Interviewer: The target is phosphoribosylanthranilate isomerase from Acinetobacter baumannii.

Target sequence: VAAGADAIGFVFFPPSPRHVTVEQAQELAQVIPPYVQMVGLFVNASATEIQDVLDCVPLDVLQLHGDETPEQCQEIARHCKRRWYK

Starting minibinder: SAVEEAAKIILYLVFQLPGDEAVRRFRKIFGMMSEEERREFRRMSREYIKRFIKVLRRMLRKLPPDSPSGRWYRQMISNLEEMLRIIEEAAQ

Folding the sequences together gives this model.
């Protein structure tokens, strides 16, 4: 029976019905065990906007789900010091 | 470990699945377990589920009644409460 989550995603894109504020993500993090990765989903956010979230929420990985170019994704990863995927 | 697996299953079902599909899927997973596995799952998950509900209720109190987040958290709470009921009934 191996249908469990190795990672949980938080959506930081306000138009989404699954959107979480930074405060909400901080609260939900309390129930996420350390062996489950926390992924933050962003859509066309700047590196600075993403870093502001990271300062408050211990995200392990970034999902860059917008129209970000490879160059933009690389700059975000360099700035924020996090792994990423689309 | 079995504790890690129980928490991962609960998280997947509650965060990833829409509406009442979480409970439907849980019934299948839990029903496929042996009696011993169900007993162990219950022992490992009971307090985690209760804590999860407690956090969600705290968050819900801070939200407008009909907000999208409020509806989402109410659905999560409902699913967790039903899962708790299911695991506790199997103990009888």
């Amino acid at each position: 029976v191996a249908a469990g989550a190795d990672a949980i995603g938080f959506v930081f894109f306000p138009p989404s019905p699954r959107h979480v504020t930074v405060e909400q993500a901080q609260e939900l993090a309390q129930v996420i065990p350390p062996y489950v990765q926390m992924v933050g989903l962003f859509v066309n956010a700047s590196a600075t906007e993403i870093q502001d979230v990271l300062d408050c929420v211990p995200l392990d990985v970034l999902q860059l789900h917008g129209d970000e170019t490879p160059e933009q994704c690389q700059e975000i990863a360099r700035h924020c010091k996090r792994r990423w995927y689309k | 470990s079995a504790v890690e697996e129980a928490a991962k299953i609960i998280l997947y079902l509650v965060f990833q699945l829409p509406g009442d599909e979480a409970v439907r899927r849980f019934r299948k997973i839990f029903g496929m377990m042996s009696e011993e596995e169900r007993r162990e799952f219950r022992r490992m998950s009971r307090e985690y589920i209760k804590r999860f509900i407690k956090v969600l209720r705290r968050m819900l109190r801070k939200l407008p009644p009909d907000s999208p987040s409020g509806r989402w958290y109410r659905q999560m709470i409902s699913n967790l409460e039903e899962m708790l009921r299911i695991i506790e009934e199997a103990a009888q």

Designer: All structures and binding changes here are computed predictions, not laboratory measurements.

Interviewer: Does binding strengthen or weaken on changing the binder's tyrosine 12 to alanine and phenylalanine 15 to histidine?

Designer: It weakens greatly, the prediction says. Ala12 still rests against target Gly4 and Ala5. His15 keeps target Ile8 but loses Leu28 and a backbone hydrogen bond to Arg18. Histidine may be too polar for this hydrophobic patch, though either substitution could be responsible.

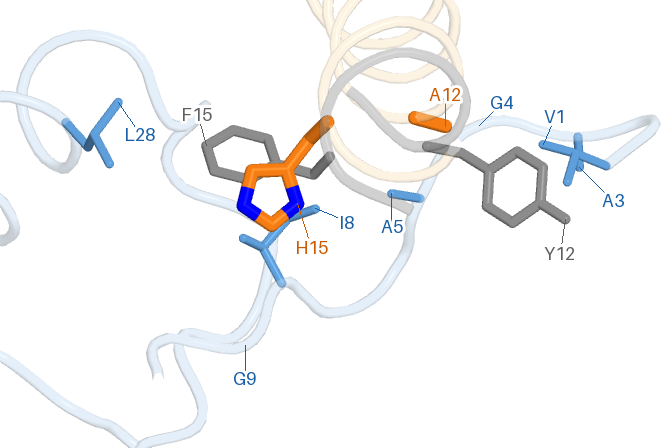
Tyrosine 12 to alanine and phenylalanine 15 to histidine, with old side chains gray, new ones orange and target residues, including Ala5, Ile8 and Leu28, blue. Only one of the repeated predictions is pictured each time, with dashes for its possible hydrogen bonds; some don't hold up in repeat predictions, and the text doesn't count them.

Interviewer: Would glutamate 4 to arginine with lysine 8 to arginine hurt the interaction?

Designer: No, it is predicted to stay about the same, so neither is kept. Both arginines touch target Tyr35. Arg8 remains positive and keeps the salt bridge to target Asp6, while losing Gly4, Ala5 and Val36.

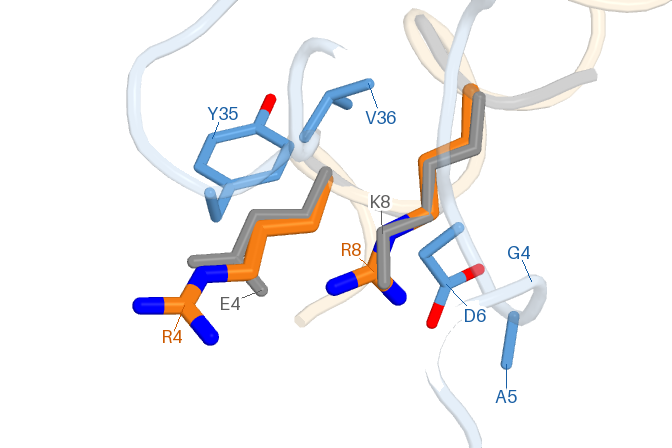
Glutamate 4 and lysine 8 to arginine, near target Asp6 and Tyr35.

Interviewer: What is expected from phenylalanine 15 to glutamine with methionine 59 to lysine?

Designer: Greatly impaired predicted binding, with no reliable placement of the binder. Both original side chains lie against target Leu28, so polar replacements plausibly disrupt a shared hydrophobic contact.

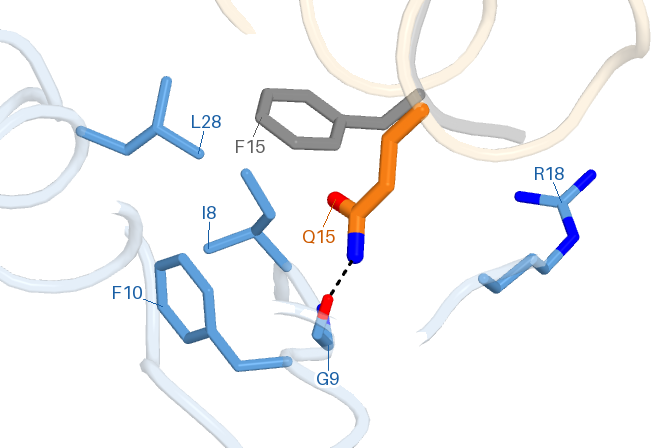
Phenylalanine 15 to glutamine, near target Ile8, Phe10 and Leu28.

Interviewer: Which way do isoleucine 9 to serine and tyrosine 73 to glutamine push binding?

Designer: Sharply downward, as modelled. Ser9 gains a backbone hydrogen bond with target Ala5 as binder Lys8 loses one. Gln73 only grazes target Gln24, where tyrosine both packs and hydrogen-bonds, so the missing ring may matter.

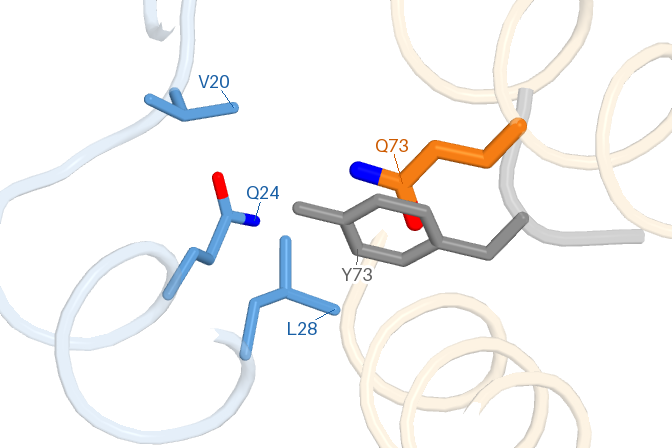
Tyrosine 73 to glutamine, near target Val20, Gln24 and Leu28.

Interviewer: Should arginine 51 to histidine and tyrosine 73 to histidine go forward?

Designer: No, they weaken predicted binding. His51 preserves the hydrogen bond to the backbone of target Gln30, but His73 loses target Gln24, making that smaller ring the likelier cause.

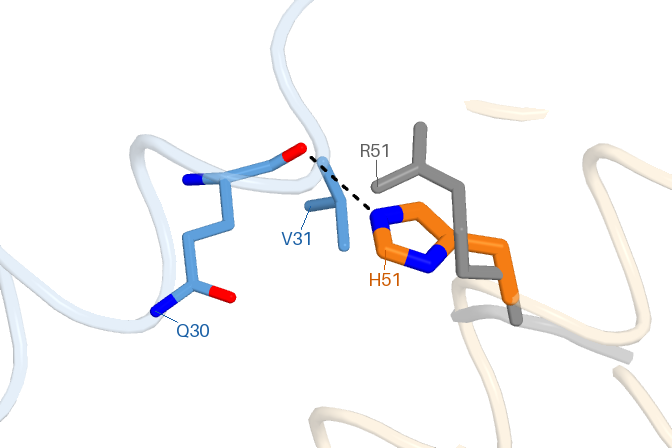
Arginine 51 to histidine, near target Gln30 and Val31.

Interviewer: Do glutamate 4 to isoleucine and tyrosine 12 to histidine make the binder stick better?

Designer: Yes, predicted binding improves, and this mutant becomes the baseline. On the first helix, Ile4 reaches target Pro34 as well as Tyr35, loop residues whose rings suit a hydrophobic partner. His12 hydrogen-bonds to the backbone of target Ala5 and touches Ile8. Either substitution could supply the gain.

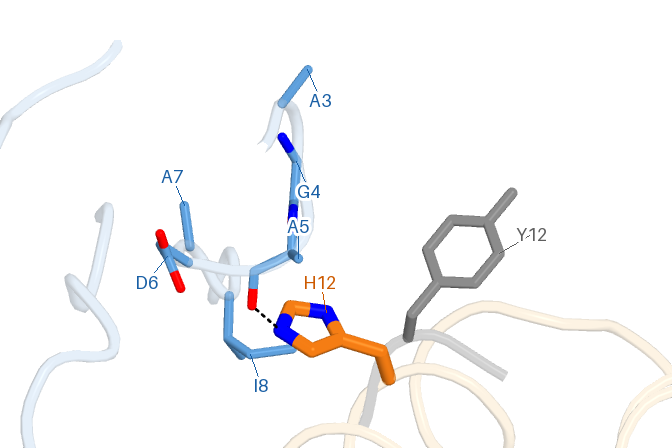
Tyrosine 12 to histidine, near target Ala5 and Ile8.

Interviewer: Is binding stronger or weaker with histidine 12 to threonine and valine 55 to tyrosine?

Designer: Far weaker in the prediction, which finds no dependable bound arrangement. Val55, on the third helix, fits against target Glu27 and Val31, where tyrosine may be too bulky. Thr12 might also fail to replace histidine's contacts.

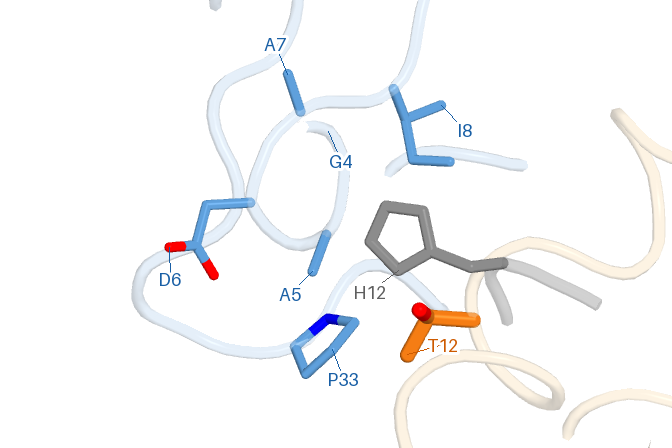
Histidine 12 to threonine, laid onto the earlier design's pose, near target Ala5 and Ile8.

Interviewer: Are glutamine 16 to glutamate and tryptophan 72 to arginine likely to hurt?

Designer: No, together they are predicted to help, and both join the baseline. Glu16 stays against target Ile8 but loses a hydrogen bond to Ala7's backbone. Arg72 keeps contact with target Arg18 and adds a hydrogen bond to its backbone, perhaps outweighing the repulsion between their positive charges.

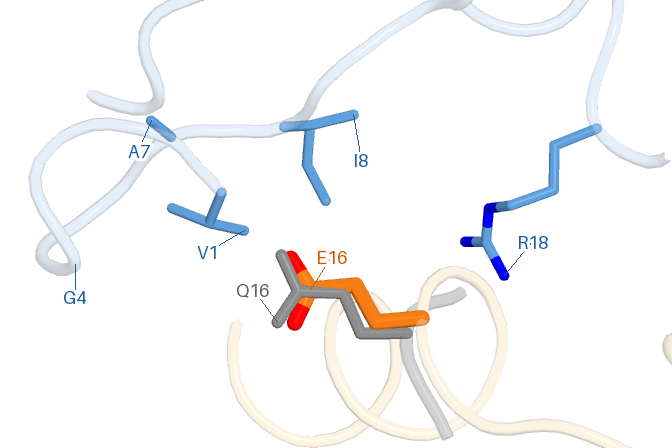
Glutamine 16 to glutamate, near target Ala7, Ile8 and Arg18.

Interviewer: How should arginine 51 to lysine with proline 68 to alanine compare with the baseline?

Designer: Predicted binding is comparable, so neither is kept. Lys51 gains a hydrogen bond to the backbone of target Gln30, while binder His12 loses target Ile8. Position 68 makes no lasting contact either way.

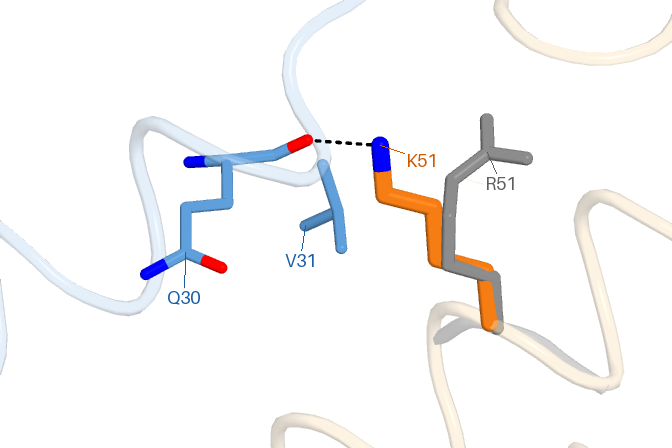
Arginine 51 to lysine, near target Gln30 and Val31.

Interviewer: Where do tyrosine 48 to asparagine and leucine 63 to glutamate take binding?

Designer: Steeply downward, by prediction. Asn48 seems too short to maintain tyrosine's packing and backbone hydrogen bond at target Val31. Glu63, in a binder loop, gains a hydrogen bond to target Gln24, apparently without compensating.

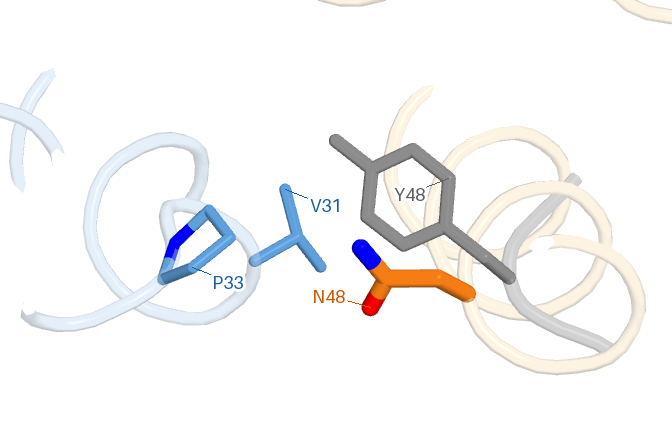
Tyrosine 48 to asparagine, near target Val31 and Pro33.

Interviewer: Are valine 55 to serine and arginine 72 to glutamate worth keeping?

Designer: No, computed binding is much poorer. Ser55 hydrogen-bonds to target Glu27 but gives up hydrophobic contact with Val31. Glu72 might be expected to attract target Arg18, yet forms no stable contact. Opposite charges alone do not guarantee a salt bridge.

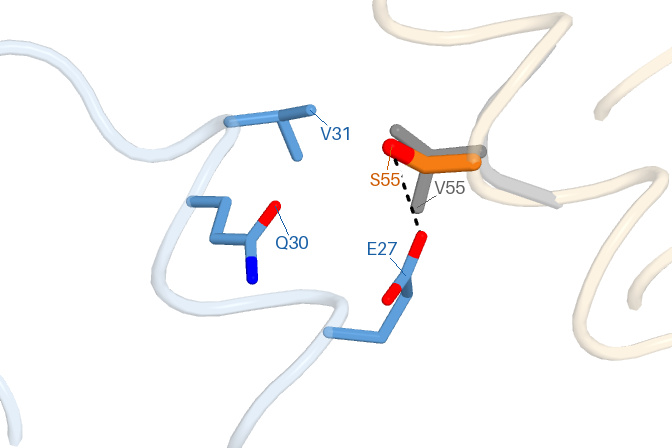
Valine 55 to serine, near target Glu27 and Val31.

Interviewer: Does alanine 7 to isoleucine with arginine 51 to lysine tighten binding?

Designer: No, predicted binding stays roughly level, and the baseline stands. Ile7 touches target Pro33 as alanine does, and Lys51 again bonds to the backbone of target Gln30. Binder Glu16 gains a salt bridge to target Arg18, but Ile4 loses target Pro34, among shifts that may cancel.

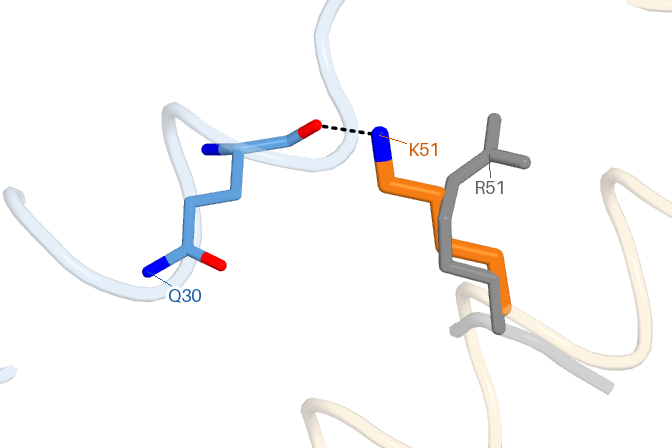
Arginine 51 to lysine, beside target Gln30.

Interviewer: How does binding fare with alanine 7 to glycine and leucine 56 to phenylalanine?

Designer: Much worse, as computed, and the binder's placement is uncertain. Glycine removes the methyl group facing target Pro33 and may loosen the helix. Leu56 only brushes target Leu28, and a larger ring might crowd its surroundings. Both explanations are tentative.

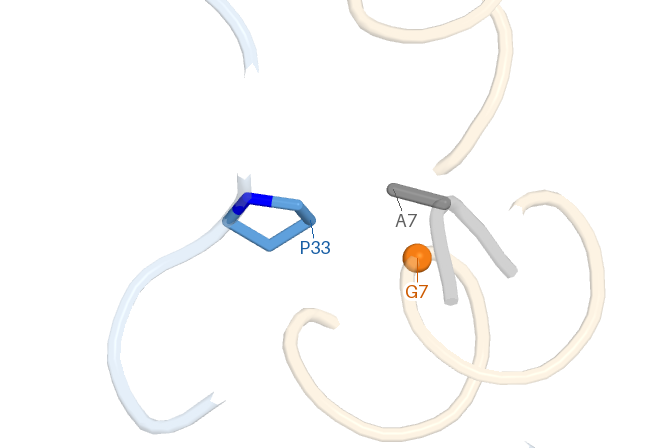
Alanine 7 to glycine, beside target Pro33.

Interviewer: Would histidine 12 to methionine with phenylalanine 15 to glutamate hurt?

Designer: Yes, the predicted loss is large. Met12 contacts target Gly4 and Ala5 instead of Ile8. Glu15 forms a salt bridge with target Arg18 but loses Phe10, and binder Arg72 loses its hydrogen bond. A charge against the target's hydrophobic strand may cost more than the bridge returns.

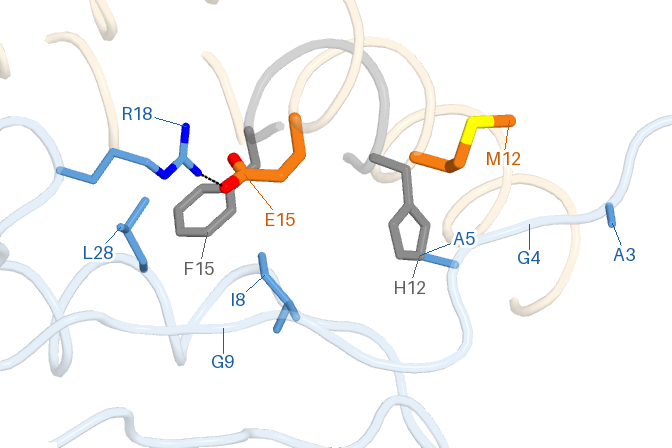
Histidine 12 to methionine and phenylalanine 15 to glutamate, near target Ala5, Ile8 and Arg18.

Interviewer: What is the outlook for phenylalanine 52 to tyrosine with serine 69 to aspartate?

Designer: Predicted binding falls below the baseline. Tyr52 still meets target Val31, and Asp69 adds a hydrogen bond to target Gln24. Binder His12 loses target Ile8, but that also happens in an earlier neutral mutant, so the contacts leave this unexplained.

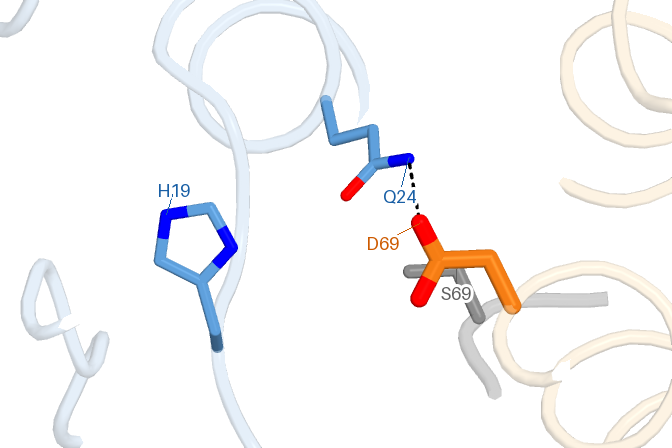
Serine 69 to aspartate, near target His19 and Gln24.

Interviewer: In which direction do lysine 8 to glutamate and arginine 58 to serine move binding?

Designer: Hardly anywhere, in the prediction, and neither is adopted. Glu8 replaces the salt bridge to target Asp6 with a like charge, and Ser58 loses the salt bridge to target Glu27 and hydrogen bond to Gln30. These links appear dispensable, perhaps because water competes for them.

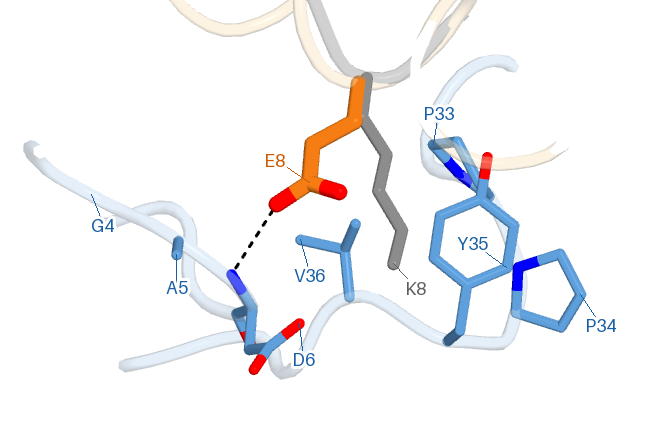
Lysine 8 to glutamate, near target Asp6 and Tyr35.

Interviewer: Should tyrosine 48 to phenylalanine and tyrosine 73 to alanine be carried forward?

Designer: No, they severely undermine modelled binding. Phe48 still leans on target Val31 but lacks the hydroxyl that bonds to its backbone. Ala73 loses target Gln24 altogether. The two effects cannot be separated.

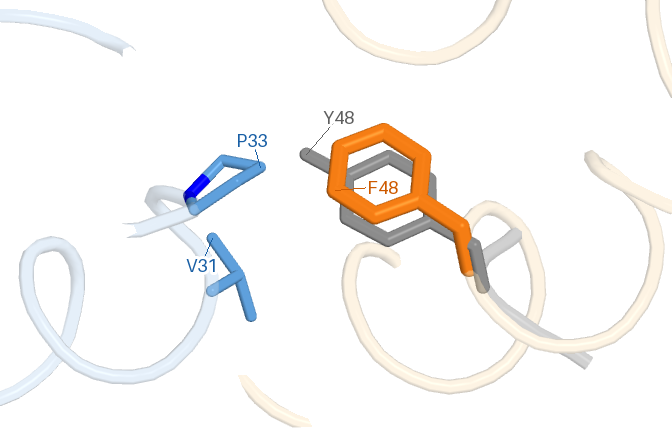
Tyrosine 48 to phenylalanine, near target Val31 and Pro33.

Interviewer: Does the binder hold better with phenylalanine 15 to methionine and tyrosine 73 to phenylalanine?

Designer: No, expected binding is about equal, so the baseline stays. Met15 lies against target Ile8 and Leu28, and Phe73 against target Gln24 without a hydrogen bond. This suggests that hydrophobicity matters at 15, and the ring more than the hydroxyl at 73.

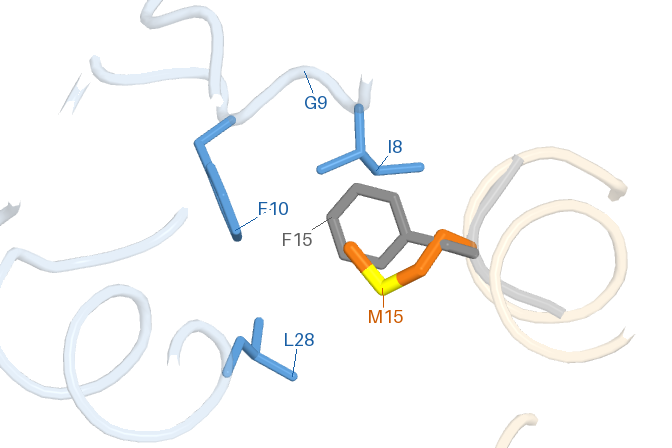
Phenylalanine 15 to methionine, near target Ile8, Phe10 and Leu28.

Interviewer: Does binding rise or fall with leucine 11 to aspartate and glutamate 16 to aspartate?

Designer: It falls a long way, by prediction, with no trustworthy bound structure. Asp11 would put a charge among the hydrophobic target residues that leucine covers, Ile8, Ile32 and Pro33. That seems the likelier cause, although the shorter Asp16 could also lose target Ile8.

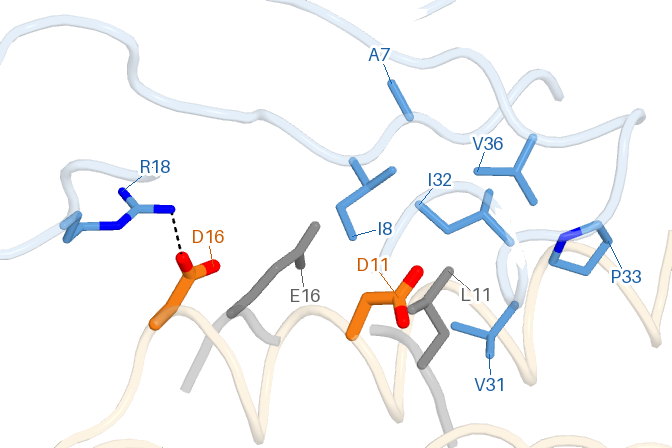
Leucine 11 and glutamate 16 to aspartate, near target Ile8, Ile32 and Pro33.

Interviewer: Which design comes out best overall?

Designer: The one combining glutamate 4 to isoleucine, tyrosine 12 to histidine, glutamine 16 to glutamate and tryptophan 72 to arginine. It is predicted to bind better than the start, with a confidently modelled interface.

Final sequence: SAVIEAAKIILHLVFELPGDEAVRRFRKIFGMMSEEERREFRRMSREYIKRFIKVLRRMLRKLPPDSPSGRRYRQMISNLEEMLRIIEEAAQ

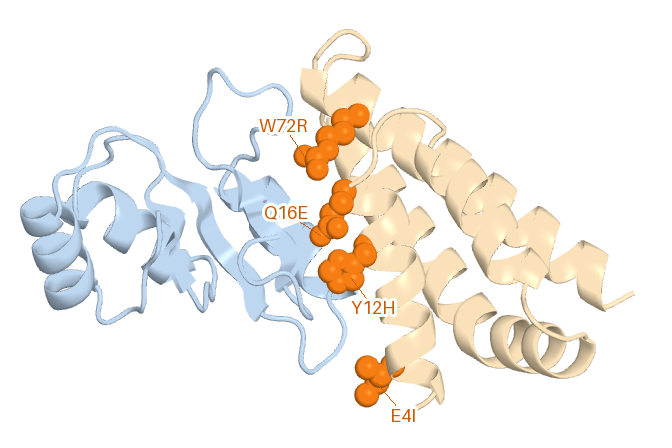
The final complex, with the target pale blue, the binder pale orange and side chains that differ from the start as orange spheres.

Interviewer: What does this target want from a binder?

Designer: Because the substitutions come in pairs, individual preferences are inferred. The predictions favor hydrophobic side chains along the first helix: isoleucine at 4 against target Pro34 and Tyr35, leucine at 11 against target Ile8, Ile32 and Pro33, and phenylalanine or methionine at 15.

Elsewhere, they favor binder Tyr48, Phe52 and Val55 around target Val31, Met59 against target Leu28, and tyrosine or phenylalanine at 73 against target Gln24. They also favor the binder pairs Ile4 with His12 and Glu16 with Arg72, while positions 8, 51 and 58 appear tolerant. They disfavor polar or charged replacements at 11, 15 and 59, small side chains at 48 and 73, and trading hydrophobic packing for an extra hydrogen bond or salt bridge.